# Designing a minibinder for VacJ, one variant at a time

A tryptophan, with its bulky double ring, sits at the end of a helix in VacJ from Lewinellaceae, surrounded by acidic side chains and a few greasy ones. This patch is the target of a 74-residue minibinder.

Target sequence: MEIFNIPNRNVLFLAPKQPLIDWVNHVFPDDQPERLEAPLAHDNANIYLIPAEDDPEDSIKWLKSNFRPILEEELLEWCTDTDLWPSPFDWEMFKAWFVISIHTMLVDTVDEEVEREEV

Starting binder: HVERAHLVVEGYSAEEGPVRYPVILERKGNIVRVIYEDEVVARIQAKGADTEEDLVEVFRHARRRILRAVRRAQ

In silico complex, binder last:
Amino acid sequence: MEIFNIPNRNVLFLAPKQPLIDWVNHVFPDDQPERLEAPLAHDNANIYLIPAEDDPEDSIKWLKSNFRPILEEELLEWCTDTDLWPSPFDWEMFKAWFVISIHTMLVDTVDEEVEREEV
Amino acid sequence: HVERAHLVVEGYSAEEGPVRYPVILERKGNIVRVIYEDEVVARIQAKGADTEEDLVEVFRHARRRILRAVRRAQ
Repeated sequence: MEIFNIPNRNVLFLAPKQPLIDWVNHVFPDDQPERLEAPLAHDNANIYLIPAEDDPEDSIKWLKSNFRPILEEELLEWCTDTDLWPSPFDWEMFKAWFVISIHTMLVDTVDEEVEREEV
Repeated sequence: HVERAHLVVEGYSAEEGPVRYPVILERKGNIVRVIYEDEVVARIQAKGADTEEDLVEVFRHARRRILRAVRRAQ
């Protein structure tokens, strides 16, 4: 097994909290509501590569300055009608709606080039 | 007006490598339903998705969630 460090990226883990689920169920009022899953349930979170910092606290500072586009991407997965989006978008809302964890070690164990697709 | 778009979400499998999942995005009013193997696996709120390009844009924004839903339906 080849092991490759990826030194110029940190990892942001985002999993839903109840306020996100409540909002989703508000925009989809029907008989099959979404339910909150455990944060560590398989495939329940989105993983974002973010700029590398040696200290997780510096990555948190970066996120505090840059979370709005990430939050928009999270909402767009459910709802493209921005009239239905929550307001305002502030850091306290972001922390209340997501389980957030930052990780500074990213290791690739696959000896193949990572593919990236522009969206 | 277009009510359906036939699209492909791409994933990866350790056994098969790249894997393609055909899906249908079907607009019903302001809801776009994602259909995989005749089952609705996801819904997206999307006001004014009137054209195929609009449905492609809805797909692009929700691609991660769609792939997850398709994999869970396996």

All structures and binding effects here are inferred by computation, not observed in experiments.

The binder's fourth strand runs alongside target W78 to T80, near target F28, while its helix presents arginines to the target's acidic residues. Every mutation is made in the binder, and each variant is compared with the reference, the best design so far.

## I44E + R65Q

Is the I44E + R65Q variant expected to keep, gain or lose binding?

Result: It is likely to lose a great deal, and the reference stays.

Binder I44, on the fourth strand, grazes target F28 and L76 to T80. Binder R65, on the helix, lies against target E77 and W78 and hydrogen-bonds to the E77 backbone. The variant cannot be placed reliably. Adding negative charge and removing positive charge plausibly suits this acidic site poorly, but the two effects cannot be separated.

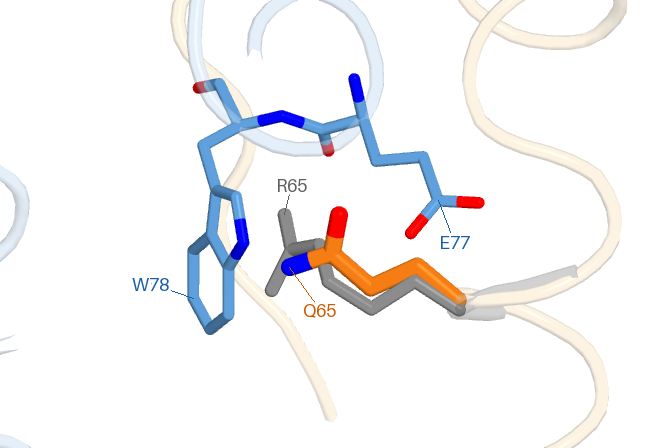
R65Q laid onto the reference pose near target E77 and W78, with the old side chain gray, the new one orange and target residues blue. In every panel, a dashed line is a polar contact in that particular model; the text counts only contacts that most of the models share.

## A46L + R63I

What happens to predicted binding if we go with A46L + R63I?

Result: It gets much weaker, so neither mutation is kept.

Binder A46, in a loop, brushes target T80, and helix residue R63 forms a salt bridge with target E117. No dependable arrangement emerges for the variant. Leucine might crowd the loop, though this pair cannot establish that.

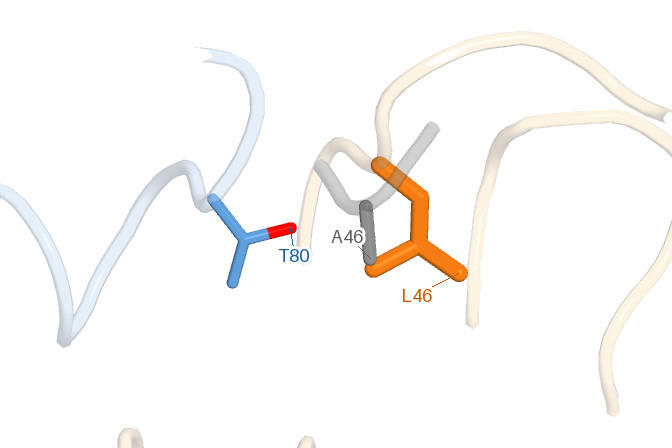
A46L beside target T80.

## Q45K + V56A

Would you class Q45K + V56A as affinity-enhancing, affinity-reducing or neutral?

Result: Affinity-enhancing, by prediction. This variant becomes the reference.

Binder Q45, on the fourth strand, hydrogen-bonds to the target's V27 backbone, rests against its F28, C79 and L84, and pairs backbone to backbone with its W78 and T80. Lysine keeps these contacts and also leans on V27, while giving up a further bond to T80. Binder helix position 56 makes no lasting contact either way. A long, positive side chain near target D81 is a plausible explanation, although the mutations arrive together.

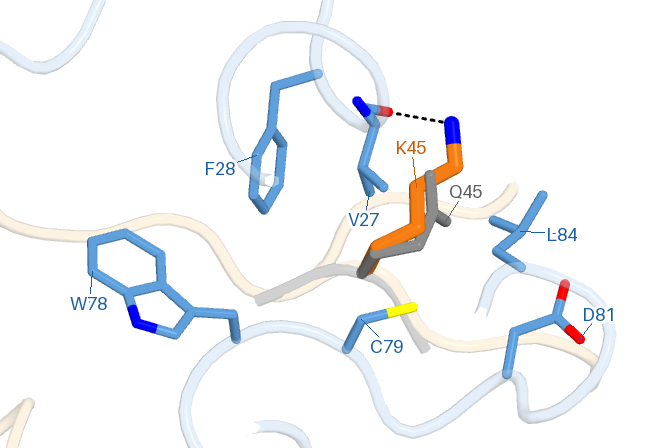
Q45K among target V27, F28, W78, C79, D81 and L84.

## R65D + R68K

Does R65D + R68K bring stronger predicted binding than the reference?

Result: No, it weakens sharply, and the pair is discarded.

Binder R68, on the helix, forms a salt bridge with target D43 and hydrogen-bonds to target N46 and the D43 and A45 backbones. The variant has no trustworthy placement. Lysine preserves the charge, whereas aspartate at binder position 65 would face target E77, making repulsion a reasonable suspect.

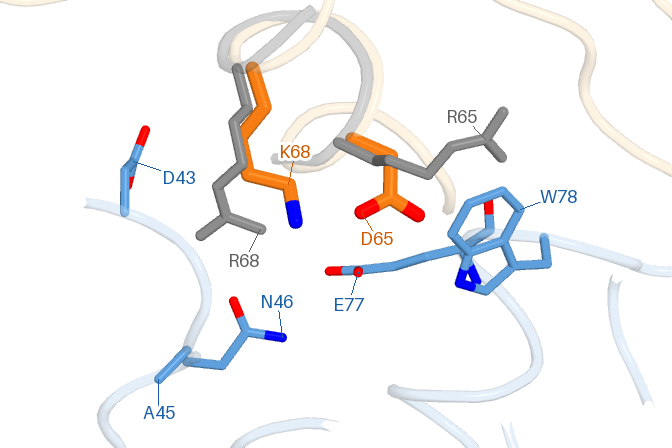
R68K and R65D laid onto the reference pose near target D43, A45, N46, E77 and W78.

## E3D

What happens to computed affinity when E3D is introduced?

Result: It holds steady, and the reference is unchanged.

This binder loop position makes no sustained contact with the target, either as glutamate or as the shorter aspartate.

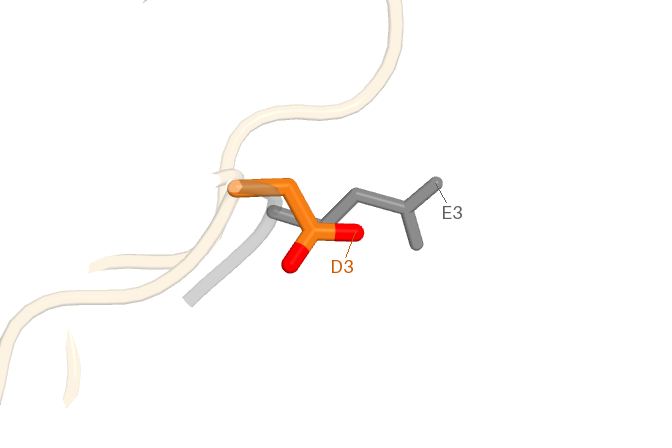
E3D, with no target residue close enough to be drawn.

## E10D + I44F

Should we expect E10D + I44F to keep, gain or lose binding?

Result: It is likely to lose heavily, and is set aside.

Shortening binder E10, on the first strand, ends its approach to the like-charged target E117. Binder F44 presses on target E77 where isoleucine only grazed the surface. Elsewhere, binder R43 leaves target F28, and binder R64 and R65 lose hydrogen bonds to target Y48 and E77. The ring may displace its neighbours, but it is not tested alone.

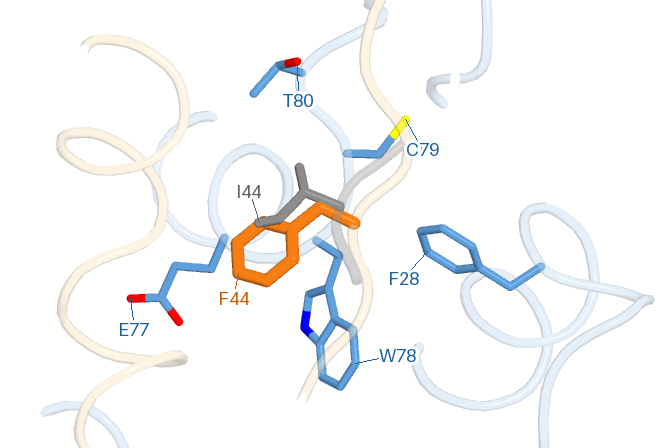
I44F near target F28, E77, W78, C79 and T80.

## K45D

What becomes of modelled binding if we go with K45D?

Result: It gets far weaker, so lysine stays.

Aspartate preserves the backbone pairing but loses the hydrogen bond to target V27 and the contact with target L84. It also brings negative charge close to target D81. Both short reach and repulsion probably count against it.

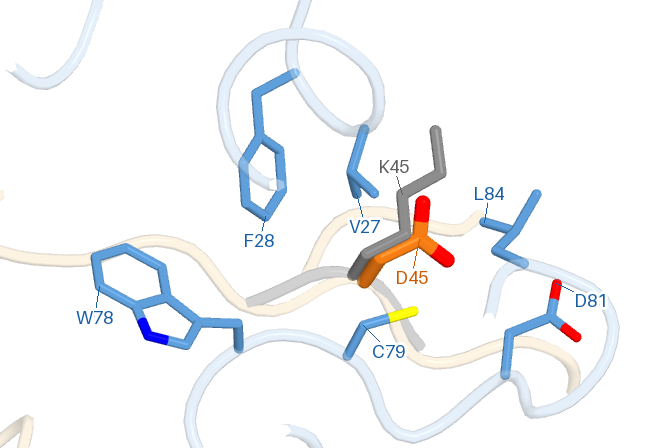
K45D among target V27, F28, W78, C79, D81 and L84.

## R65Q

Is R65Q alone predicted to be affinity-enhancing, affinity-reducing or neutral?

Result: Strongly affinity-reducing in the model, so arginine stays.

Glutamine still bonds to the target's E77 backbone and touches its W78, but no longer lies against E77. Binder R64 and R72 also lose hydrogen bonds to target Y48 and D43. Arginine's length and charge seem to help seat the helix, and their loss could suffice to explain both earlier pairs that changed this position.

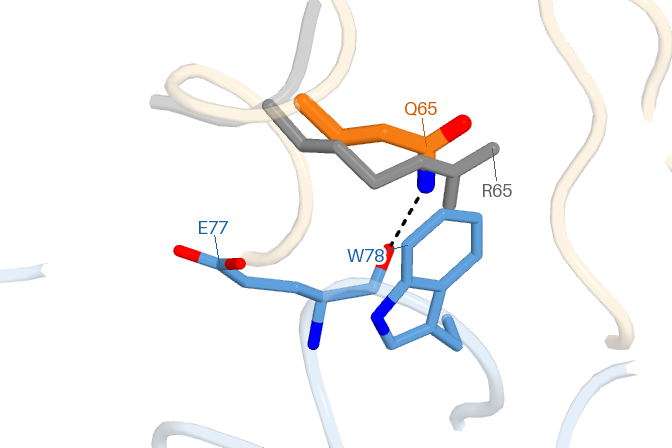
R65Q beside target E77 and W78.

## E3D + K45R

Does E3D + K45R give stronger computed binding than the reference?

Result: Yes, stronger binding is predicted, and both mutations carry forward.

Binder D3 remains out of contact and was neutral alone, which points to R45. Arginine retains lysine's hydrogen bonds and its contacts with target F28, C79 and L84, though it stops leaning on V27. No new contact explains the gain; its broader charged tip may suit the acidic surroundings.

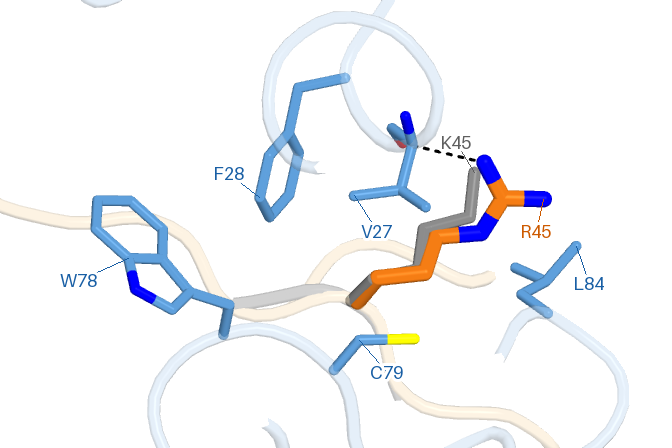
K45R among target V27, F28, W78, C79 and L84.

## R43T + A46G

What happens to predicted affinity when R43T + A46G is introduced?

Result: It falls, and the reference stands.

Binder R43, on the fourth strand, rests on target F28 and forms a salt bridge with target D30. Threonine trades these for a hydrogen bond to target E34. Binder G46 only skims target F28, T80 and D81, while binder R45 loses its bond to target V27 and its contact with L84. Either the shorter side chain or glycine's flexibility could loosen the strand.

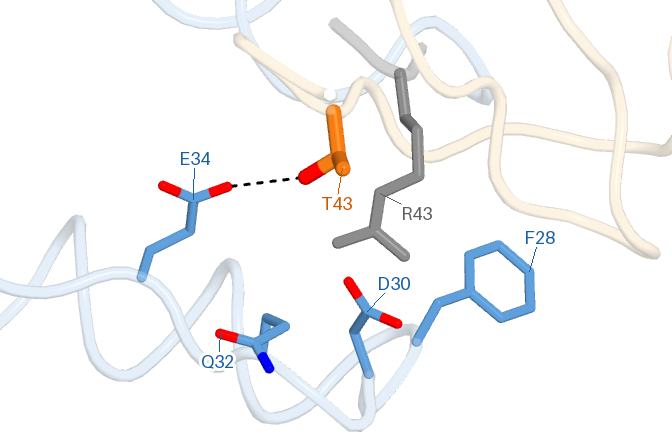
R43T near target F28, D30, Q32 and E34.

## I31V

Is I31V expected to keep, gain or lose binding?

Result: It is likely to keep it, and the reference remains.

On the binder's third strand, valine covers target F28 as isoleucine does, so the extra carbon seems dispensable. Binder H61 gains contact with target T80, and binder R64 exchanges its bond to target Y48 for a salt bridge with E73, without net benefit.

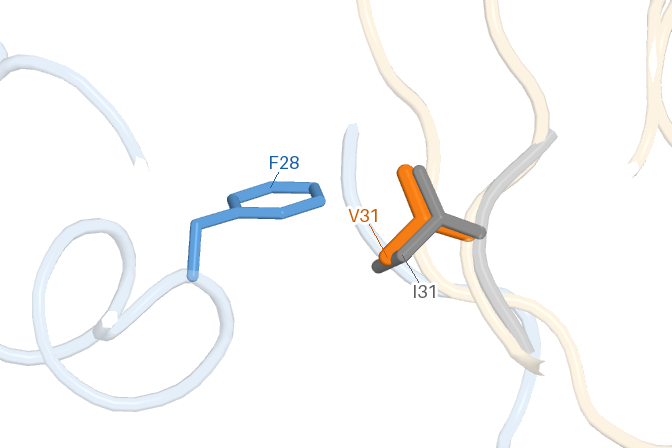
I31V beside target F28.

## E10V

What happens to modelled binding if we go with E10V?

Result: It is roughly unchanged, so the mutation is not adopted.

Valine removes the like-charge encounter with target E117 and makes no lasting contact itself, while binder H61 gains contact with target T80. The apparent repulsion probably costs little.

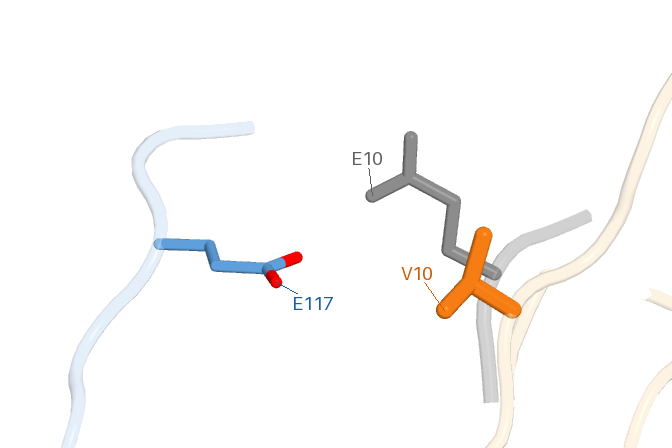
E10V near target E117.

## R68K

Would you class R68K alone as affinity-enhancing, affinity-reducing or neutral?

Result: Neutral, by prediction, and R68 stays.

Lysine loses the salt bridge to target D43 but still lies against it and keeps the hydrogen bonds to target D43, A45 and N46. A long, positive donor appears sufficient, which strengthens the suspicion that R65D drove the earlier paired loss.

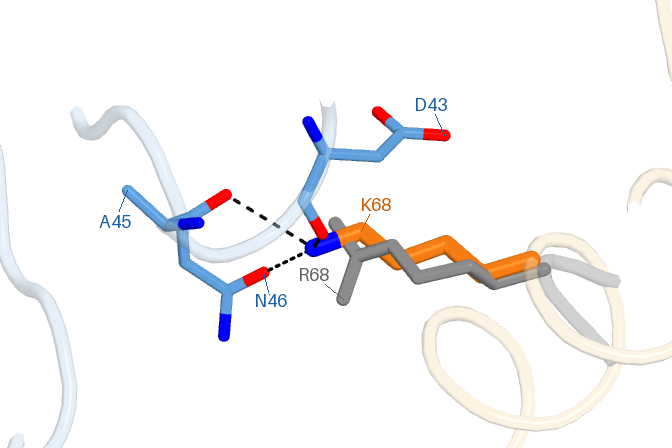
R68K near target D43, A45 and N46.

## E10D + R45P

Does E10D + R45P bring stronger predicted binding than the reference?

Result: No, it weakens greatly, and both mutations are dropped.

The model finds no convincing fit, so the contacts of binder R45 cannot be followed. Proline lacks the backbone NH used in strand pairing and cannot reach as arginine does. It is the likelier cause, since binder position 10 tolerates valine, but E10D is never tested alone.

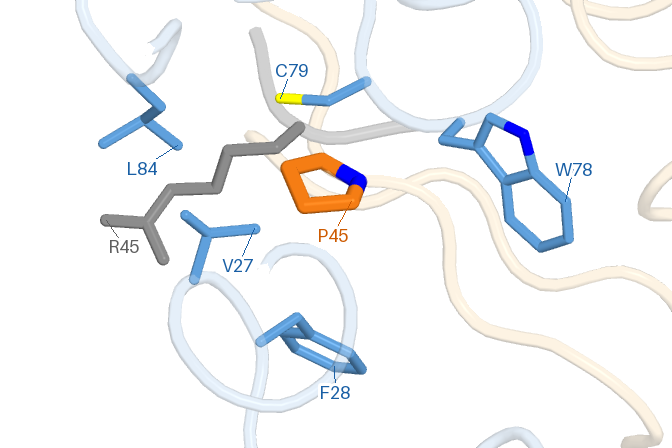
R45P near target V27, F28, W78, C79 and L84.

## R43V + K47R

What happens to computed affinity when R43V + K47R is introduced?

Result: It holds steady, leaving the reference in place.

Binder V43 gives up the salt bridge to target D30 but touches target F28 and E34. In the binder's loop, K47 rests on target D81 and bridges to D83, and arginine adds a bridge to D81. Binder I31 also reaches target Q32, and binder R65 bridges to target E34. Gains may offset losses, or both mutations may simply be tolerated.

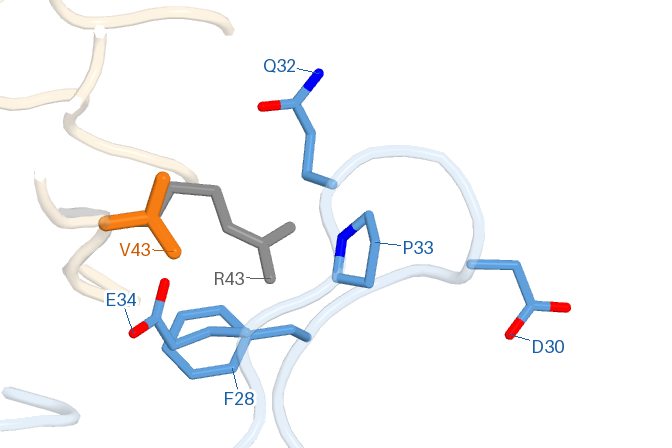
R43V near target F28, D30, Q32, P33 and E34.

## R63V

Should we expect R63V to keep, gain or lose binding?

Result: It is likely to gain, and becomes the reference.

Binder R63 by now only grazes target E117, and valine merely brushes target V119. The benefit looks indirect: binder I31 gains contact with target P29 and Q32, and the backbone of binder R43 bonds to target E34. These may outweigh the lost links from binder R43 to target D30 and from binder R64 to target Y48. The result also casts more suspicion on A46L in its earlier pairing with R63I.

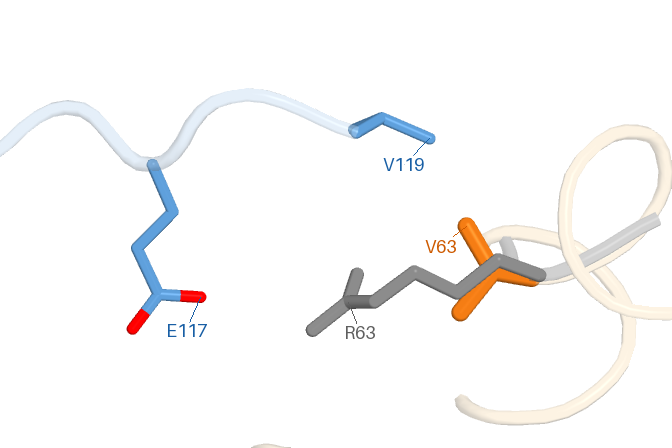
R63V near target E117 and V119.

## R43N

What becomes of predicted binding if we go with R43N?

Result: It gets weaker, so arginine stays.

Binder R43 now lies along target F28, Q32 and E34, hydrogen-bonds to the P33 backbone, and engages E34 through both a backbone bond and a salt bridge. Asparagine keeps only the F28 contact. Coverage of this target loop may matter more than charge alone, given that valine was tolerated alongside K47R.

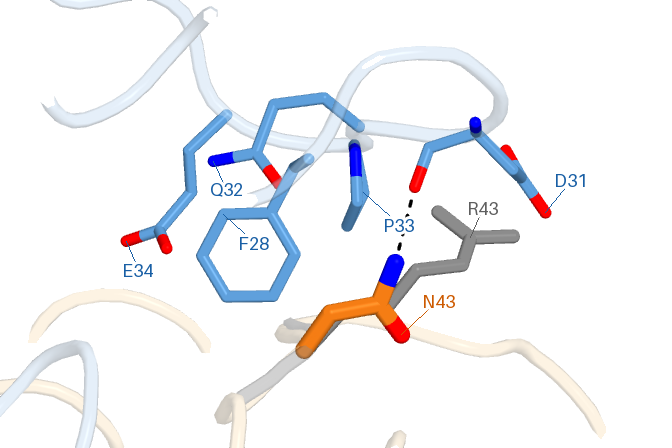
R43N near target F28, D31, Q32, P33 and E34.

## R45Q

Is R45Q predicted to be affinity-enhancing, affinity-reducing or neutral?

Result: Affinity-reducing in the model, and R45 is retained.

Glutamine preserves arginine's local contacts and also leans on target V27. However, binder I31 loses target Q32, and binder R43 loses its backbone bond and close fit with target E34. Together with the lysine and aspartate variants, this suggests that positive charge at binder position 45 helps settle the wider interface.

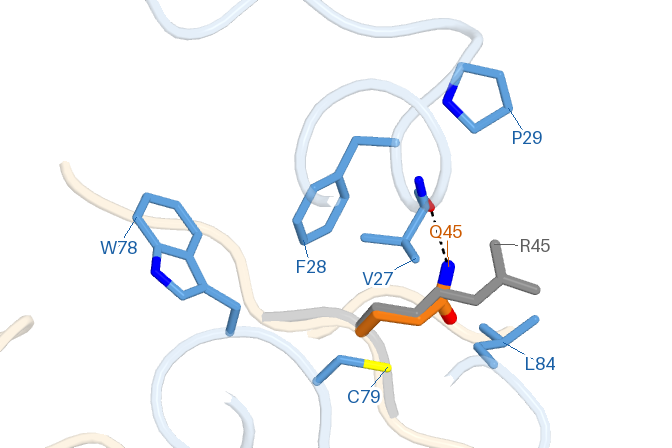
R45Q among target V27, F28, P29, W78, C79 and L84.

## What this target asks of a binder

The best design carries E3D, Q45R, V56A and R63V relative to the start. It is predicted to bind far better, with a confidently modelled interface.

Final binder: HVDRAHLVVEGYSAEEGPVRYPVILERKGNIVRVIYEDEVVARIRAKGADTEEDLAEVFRHAVRRILRAVRRAQ

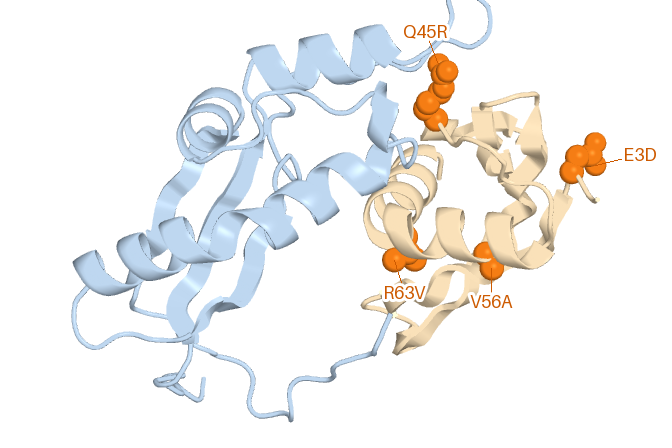
The final complex, with the target pale blue, the binder pale orange and side chains that differ from the start as orange spheres.

The predictions favor a strand paired with target W78 and T80, bearing a long, positive side chain at binder position 45, preferably arginine, against target F28, C79 and L84. They also favor arginine at binder position 65, across target E77 and W78.

Around these anchors, binder R43 spans the target loop from F28 to E34, and isoleucine or valine at binder position 31 covers target F28. Lysine or arginine appears suitable at binder position 47, facing target D81 and D83, and at 68, facing target D43. Binder position 63 does better with valine than arginine, while positions 3 and 10 tolerate the single mutations tried.

The predictions argue against aspartate or glutamine at binder position 45, glutamine at 65 and asparagine at 43. On the weaker evidence of paired mutations, they also discourage proline at 45, aspartate at 65, glutamate or phenylalanine at 44, and replacing the binder's A46 with leucine or glycine.